Client: My target is a (2Fe-2S)-binding protein from a Bacteroidota bacterium.

Target sequence: MFFKTEVRWYRIYASAEEARARIPLNKAEAITVGGKKICIAHTSEGLFAIQDKCPHNGFSLSQGVCTEDNAIVCPLHRYRFDLRTGRAKSGLGDAGRVYPVESRDDGVYLGMEYTKFSLF

Starting nanobody, numbered sequentially along the chain: DVQLVESGGGLVQPGGSLRLSCAASGRTLSLYDMGWFRQAPGKEREFVVAISAFGGTKDAVSLEGRFTISRDNAKNTVYLQINSLRPEDTAVYYCASRSPFNTRPLTGPDGYDYWGQGTLVTVSS

The two are predicted to dock like this:
Amino acid sequence: MFFKTEVRWYRIYASAEEARARIPLNKAEAITVGGKKICIAHTSEGLFAIQDKCPHNGFSLSQGVCTEDNAIVCPLHRYRFDLRTGRAKSGLGDAGRVYPVESRDDGVYLGMEYTKFSLF
Amino acid sequence: DVQLVESGGGLVQPGGSLRLSCAASGRTLSLYDMGWFRQAPGKEREFVVAISAFGGTKDAVSLEGRFTISRDNAKNTVYLQINSLRPEDTAVYYCASRSPFNTRPLTGPDGYDYWGQGTLVTVSS
């Protein structure tokens, strides 16, 4: 009985040019990927993906703004979450699930991990 | 095959300005992260400034905003504008590129897979 982790890649934008046209610097948008609502944030360091539901209060993170220290700010209580790790900048509390984003020649992709169960 | 060729280095006086160029072949620069790094004699290579494939820019805070990156997609070229030059800016300046991947910071040289040969900037003391 074995578990294997596999990553499924979803094409979320046709190109880096499309992504930057849709999401202004320091803003975010929500998209549905693999059945999950994902906040795609545009920072000075690139595109980042975090669960859209704020880990603290459930509010939509995509309604927030990004900061110079590469975080997304939940607009309700102004909690800041690191976009690379998902951890709260306060250092304690719940983390948001983050996802890898890769730009390729044929599009921008988001990776999701899936656990595959194998009996033999 | 990806090649990056820096140019524009030379001898400048303190307080002056200089613009470096990095022309690319084998890679469409608008689809990649591009960075400028520098290495002074006896020191490790350090991050200067980068532009993400998505258009944002990041600079080293210690350089106090004196270094600006820009990109000309029609010429497949990135530029480094250096203002208010100081003697400590004397270094070989390198252009680098990488596939955008958000799990590694733009500031780390280990993520960059193509590098130019460098261009020397000397600021008289």

Consultant: All structures and binding effects here are computed rather than measured, so they may be mistaken.

Client: With P100S in CDR3, would the binder hold the target more firmly?

Consultant: Yes, more firmly, according to the prediction. The binder's Pro100 rests against target Ser103, and their backbones share a hydrogen bond. Serine gives up the packing but keeps the bond, while the backbones of binder Ser30 and Leu31 gain hydrogen bonds to target Arg20 and Ser103, respectively. Removing the rigid proline ring may let the loops settle better. This mutant becomes the current lead.

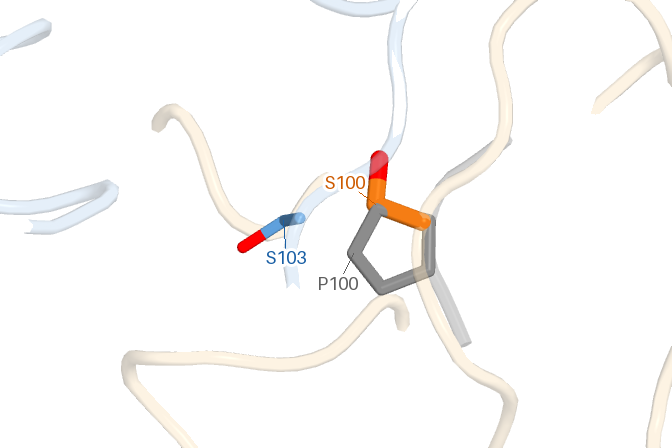
P100S beside target Ser103, with the old side chain gray, the new one orange and the target blue. In every panel, a dashed line is a polar contact in that particular model; the discussion ignores those that don't recur across predictions.

Client: Should I expect R98K with T103I to leave binding intact, or alter it?

Consultant: Expect it to become far worse. Both positions are in CDR3, where Arg98 has no lasting target contact and Thr103 only grazes target Pro100. The mutant has no reliable placement on the target, and those sparse contacts don't explain why. Neither change is kept.

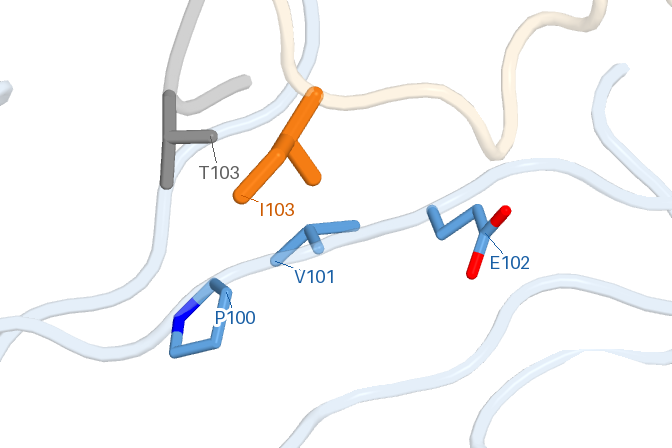
T103I laid onto the earlier design's pose, near target Pro100, Val101 and Glu102.

Client: Should I prioritize F101Y with T103I when choosing which binders to make?

Consultant: There is no particular reason to, as predicted binding is about the same. In CDR3, Phe101 lies against target Trp9, Pro100, Val101 and Glu102. Tyrosine keeps only the Pro100 and Glu102 contacts, while binder Ile103 sits more snugly against that same proline. The effects may offset each other, or both may be small. The current lead stays.

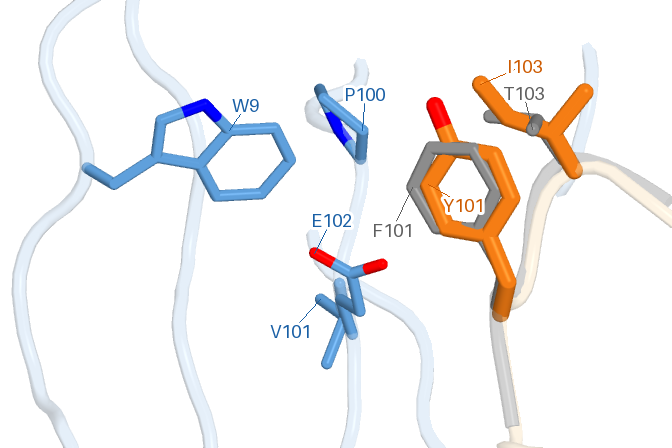
F101Y and T103I with target Trp9, Pro100, Val101 and Glu102.

Client: Would ordering L31T with D33N, both in CDR1, give me a better binder than I have now?

Consultant: No, the prediction is a roughly equivalent binder. Leu31 bonds to target Ser103 through its backbone, whereas Thr31 nestles against target Ser103 and Arg104. Binder position 33 makes no steady contact either way. Hydrogen bonds appear at binder Ser100, Arg104 and Leu106 but vanish at Ser30, Tyr32 and Ala53, which looks like an even trade. The pair is not carried forward.

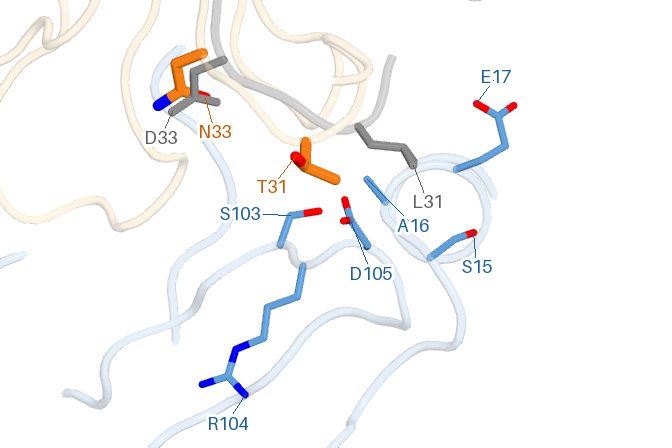
L31T and D33N with target Ser15 to Glu17 and Ser103 to Asp105.

Client: Does binding get worse or better with A53Y and L106S?

Consultant: Far worse, the prediction says. In the current lead, the backbone of CDR2's Ala53 bonds to target Arg20, and CDR3's Leu106 leans on target Glu45. No convincing bound arrangement emerges for the mutant. Tyrosine may crowd the interface, or serine may remove useful packing, but I can't separate the two. Both are dropped.

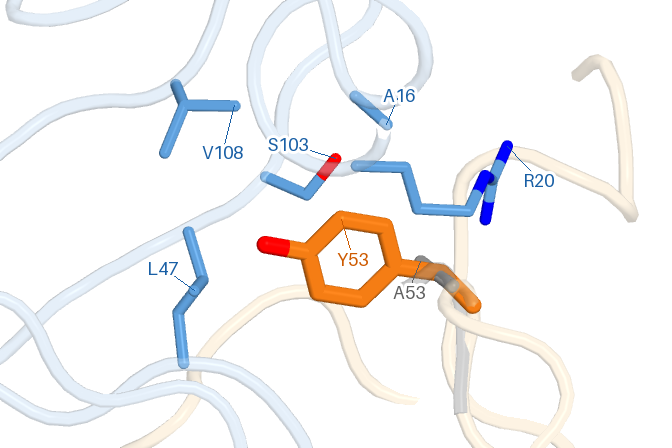
A53Y among target Ala16, Arg20, Leu47, Ser103 and Val108.

Client: If the binder carried S100N, would it grip more firmly?

Consultant: No, its modelled grip is weaker. Like serine, binder Asn100 shares a backbone hydrogen bond with target Ser103, and it adds a bond to the backbone of target Glu45. However, binder Leu31 loses its bond to target Ser103. The longer side chain may nudge the neighbouring loop, so a new hydrogen bond need not be a net gain. Ser100 stays.

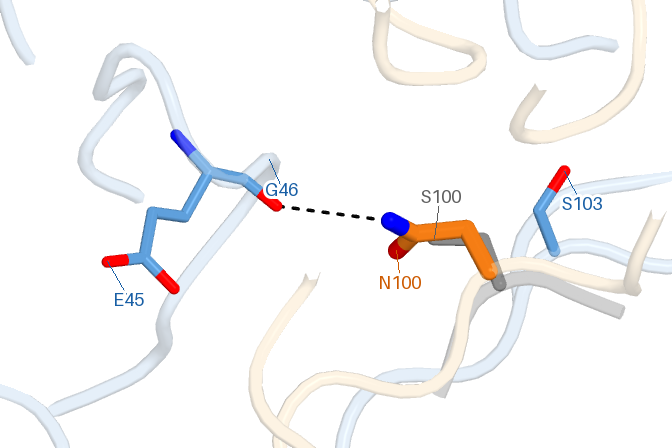
S100N with target Glu45, Gly46 and Ser103.

Client: Would S52T with S100Y leave binding intact, or shift it?

Consultant: It is predicted to shift sharply for the worse. CDR2's Ser52 skims target Ser44, Glu45 and Gly46, while binder Ser100 pairs with the backbone of target Ser103. The mutant cannot be placed with confidence. Both changes add bulk, so crowding is plausible, though neither can be blamed alone. The current lead stands.

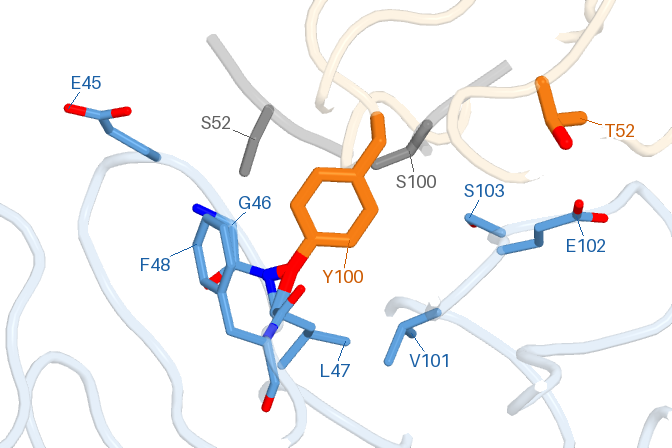
S100Y and S52T with target Glu45 to Phe48 and Val101 to Ser103.

Client: Does L31T with R98K deserve priority?

Consultant: Yes, prioritize it, because predicted binding rises. Binder Thr31 trades leucine's backbone bond to target Ser103 for packing against target Ser103 and Arg104. Lys98, like the arginine before it, has no steady target contact. Binder Ser100 gains a bond to the backbone of target Ser103, and binder Arg71 no longer sits near the like charge of target Arg20, although binder Ser30 and Tyr32 lose their hydrogen bonds. Since L31T brings no gain alongside D33N, its value may depend on its partner. This mutant is now the current lead.

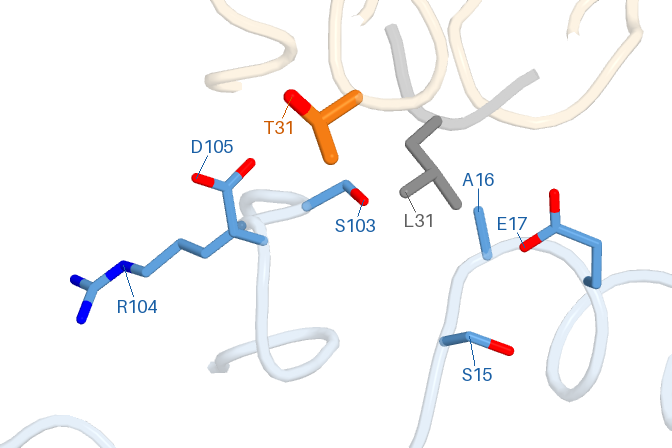
L31T with target Ser15 to Glu17 and Ser103 to Asp105.

Client: Would I get a better binder by ordering F54L?

Consultant: No, a much worse one is predicted. CDR2's Phe54 fills a largely nonpolar pocket formed by target Ala16, Ala19, Gly46, Leu47, Ser103 and Val108, and its backbone bonds to target His42. With leucine, no dependable complex emerges. Leucine is hydrophobic too, so the pocket probably needs the size and flat shape of the ring. Phe54 stays.

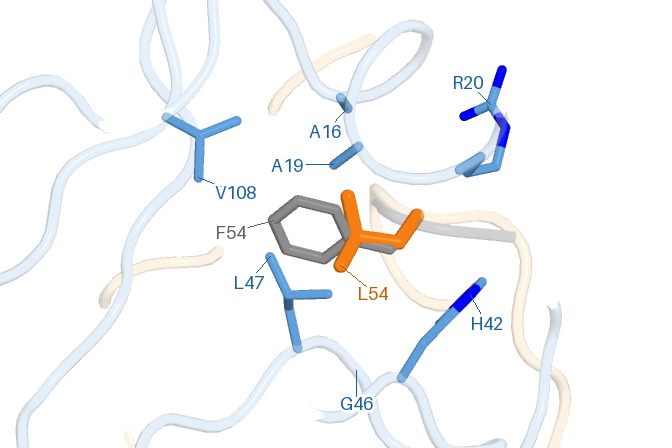
F54L laid onto the earlier design's pose, among target Ala16, Ala19, His42, Gly46, Leu47 and Val108.

Client: Can you tell me whether the reversal T31L makes binding worse or better?

Consultant: Much worse, going by the prediction. Binder Thr31 lies against target Ser103 and Arg104, whereas leucine meets target Asp105 instead. This isolates position 31: with Lys98 present, threonine matters, perhaps because its compact, partly polar side chain fits that polar stretch. The R98K and T103I mutant also combines Leu31 with Lys98, which hints that this pairing is unfavorable. The current lead keeps Thr31.

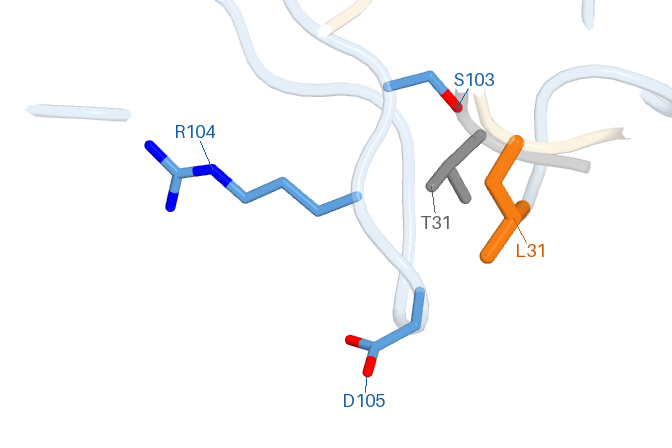
T31L beside target Ser103, Arg104 and Asp105.

Client: With L29I and T103A, would the binder hold on more tightly?

Consultant: Yes, its computed hold is tighter. CDR1's position 29 has no steady target contact before or after, and binder Ala103 only brushes target Arg84, as threonine does. Binder Phe101 even loses its packing with target Trp9 and Glu102, and binder Arg71 is back near target Arg20. The contacts don't explain this gain, and neither change can be credited alone. Both join the current lead.

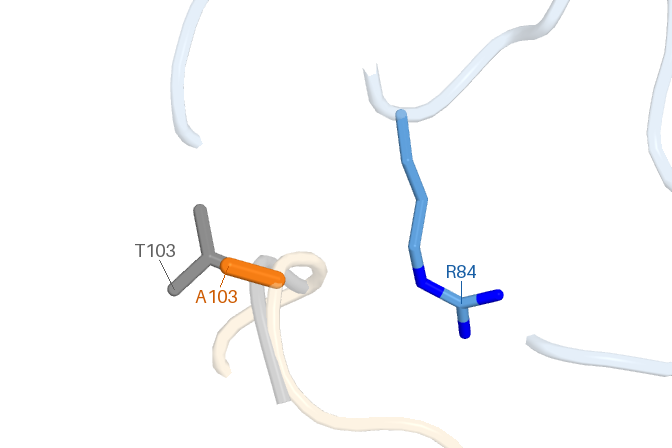
T103A beside target Arg84.

Client: Should I expect binding to stay as it is with K58R and N102K?

Consultant: No, expect a large drop. In CDR2, Arg58 preserves lysine's salt bridge with target Glu45 and adds contact with target Ser44. The bigger difference is in CDR3. Asn102 hydrogen-bonds to the backbones of target Leu47 and Val101, fits against target Phe48, Pro100 and Val101, and uses its own backbone to bond with target Arg84 and Val101. Lys102 retains only a glancing contact with that arginine.

A short amide can both donate and accept hydrogen bonds, which lysine's side chain cannot. Losing that network is the likelier cause, despite new contacts at binder Phe101, Arg104 and Leu106. Neither change is adopted.

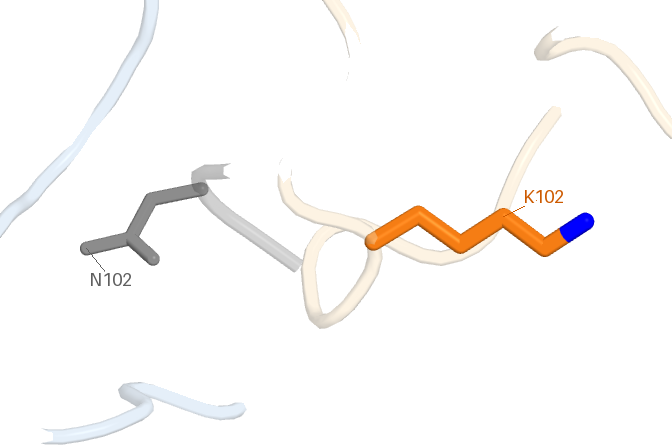
N102K with the old binder laid onto the new pose, and no target residue near enough to draw.

Client: Should S52W go high on my list?

Consultant: No, move it well down, as predicted binding falls steeply. Binder Ser52 lightly touches target Ser44, Glu45 and Gly46, and the tryptophan mutant finds no trustworthy position on the target. Light contact need not mean spare room, and the large indole probably cannot fit beside that turn. Ser52 stays.

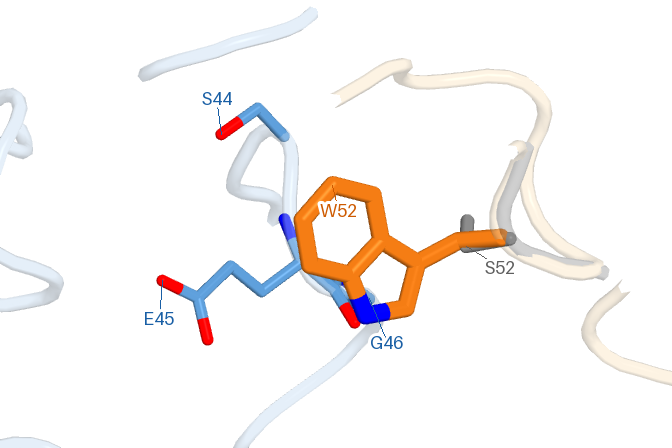
S52W laid onto the earlier design's pose, beside target Ser44, Glu45 and Gly46.

Client: Would ordering N102M with L106R improve on what I have?

Consultant: No, it is expected to bind far more weakly. Methionine lacks the amide with which binder Asn102 bonds to the backbones of target Leu47 and Val101. Arginine replaces the leucine resting on target Glu45, and although those opposite charges might attract, the mutant has no well-defined bound position. I suspect the lost asparagine, but the pair doesn't isolate it. The current lead is unchanged.

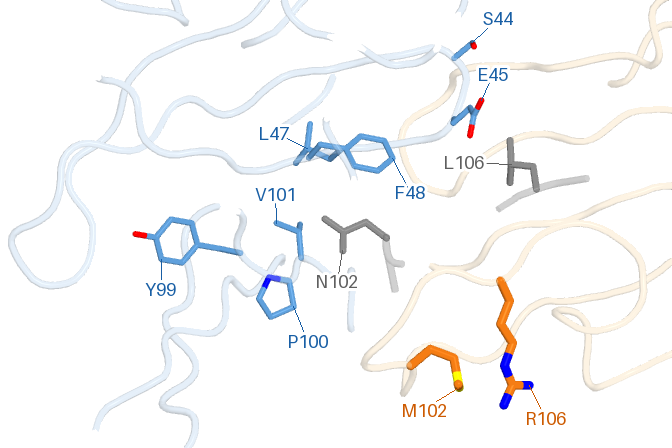
N102M and L106R laid onto the earlier design's pose, near target Glu45, Leu47, Phe48, Pro100 and Val101.

Client: Is binding worse or better with T31D and G56D?

Consultant: Far worse, by prediction. Binder Thr31 sits against target Ser103 and Arg104, while CDR2's Gly56 just reaches target Leu25, His42, Thr43 and Ser44. The mutant's placement is too uncertain to give new contacts. There may be no room for a side chain at position 56, and partly burying either new charge could be costly. Neither change is kept.

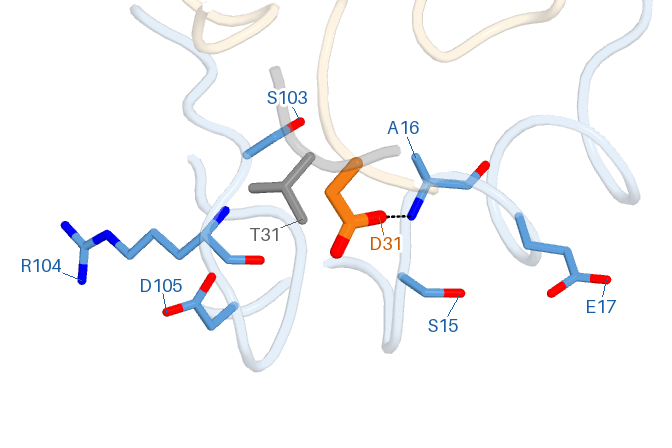
T31D with target Ser15 to Glu17 and Ser103 to Asp105.

Client: Which design comes out best overall?

Consultant: The current lead, carrying L29I, L31T, R98K, P100S and T103A. It is predicted to bind far better than the starting nanobody, and its interface is modelled with confidence.

Its sequence is: DVQLVESGGGLVQPGGSLRLSCAASGRTISTYDMGWFRQAPGKEREFVVAISAFGGTKDAVSLEGRFTISRDNAKNTVYLQINSLRPEDTAVYYCASKSSFNARPLTGPDGYDYWGQGTLVTVSS

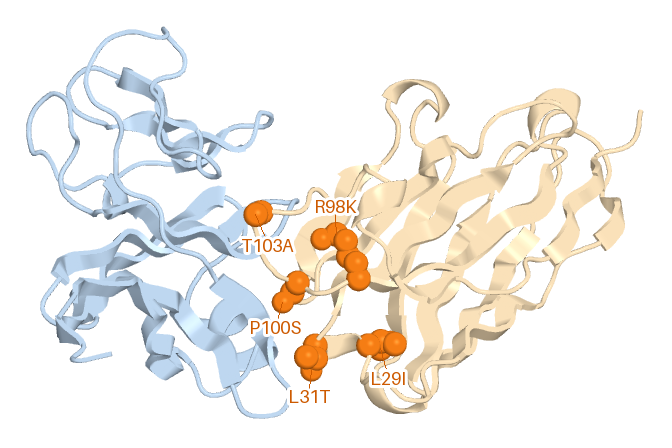
The whole final complex, with the target pale blue, the binder pale orange and the side chains that differ from the start as orange spheres.

Client: What does this target want from a binder?

Consultant: The predictions favor two apparent anchors: an aromatic Phe54 in the pocket around target Ala16, Ala19, Leu47 and Val108, and the amide of Asn102 bonding to the target backbone at Leu47 and Val101. They also favor small polar side chains beside target Ser103, namely binder Ser100 and Thr31, the latter together with Lys98.

In support, binder Lys58 supplies a positive charge and Leu106 supplies packing at target Glu45, Phe101 lays a ring on target Pro100, and Thr57 pairs with the backbone of target Ser44. Binder Ile29 and Ala103 are favored as a pair, for unclear reasons.

On the binder, the predictions argue against leucine at 54, leucine at 31 alongside Lys98, a bulky residue at 52 and enlarging Ser100. Replacing Asn102, putting tyrosine at 53, or adding aspartates at 31 and 56 also looks risky, though that evidence comes only from paired changes.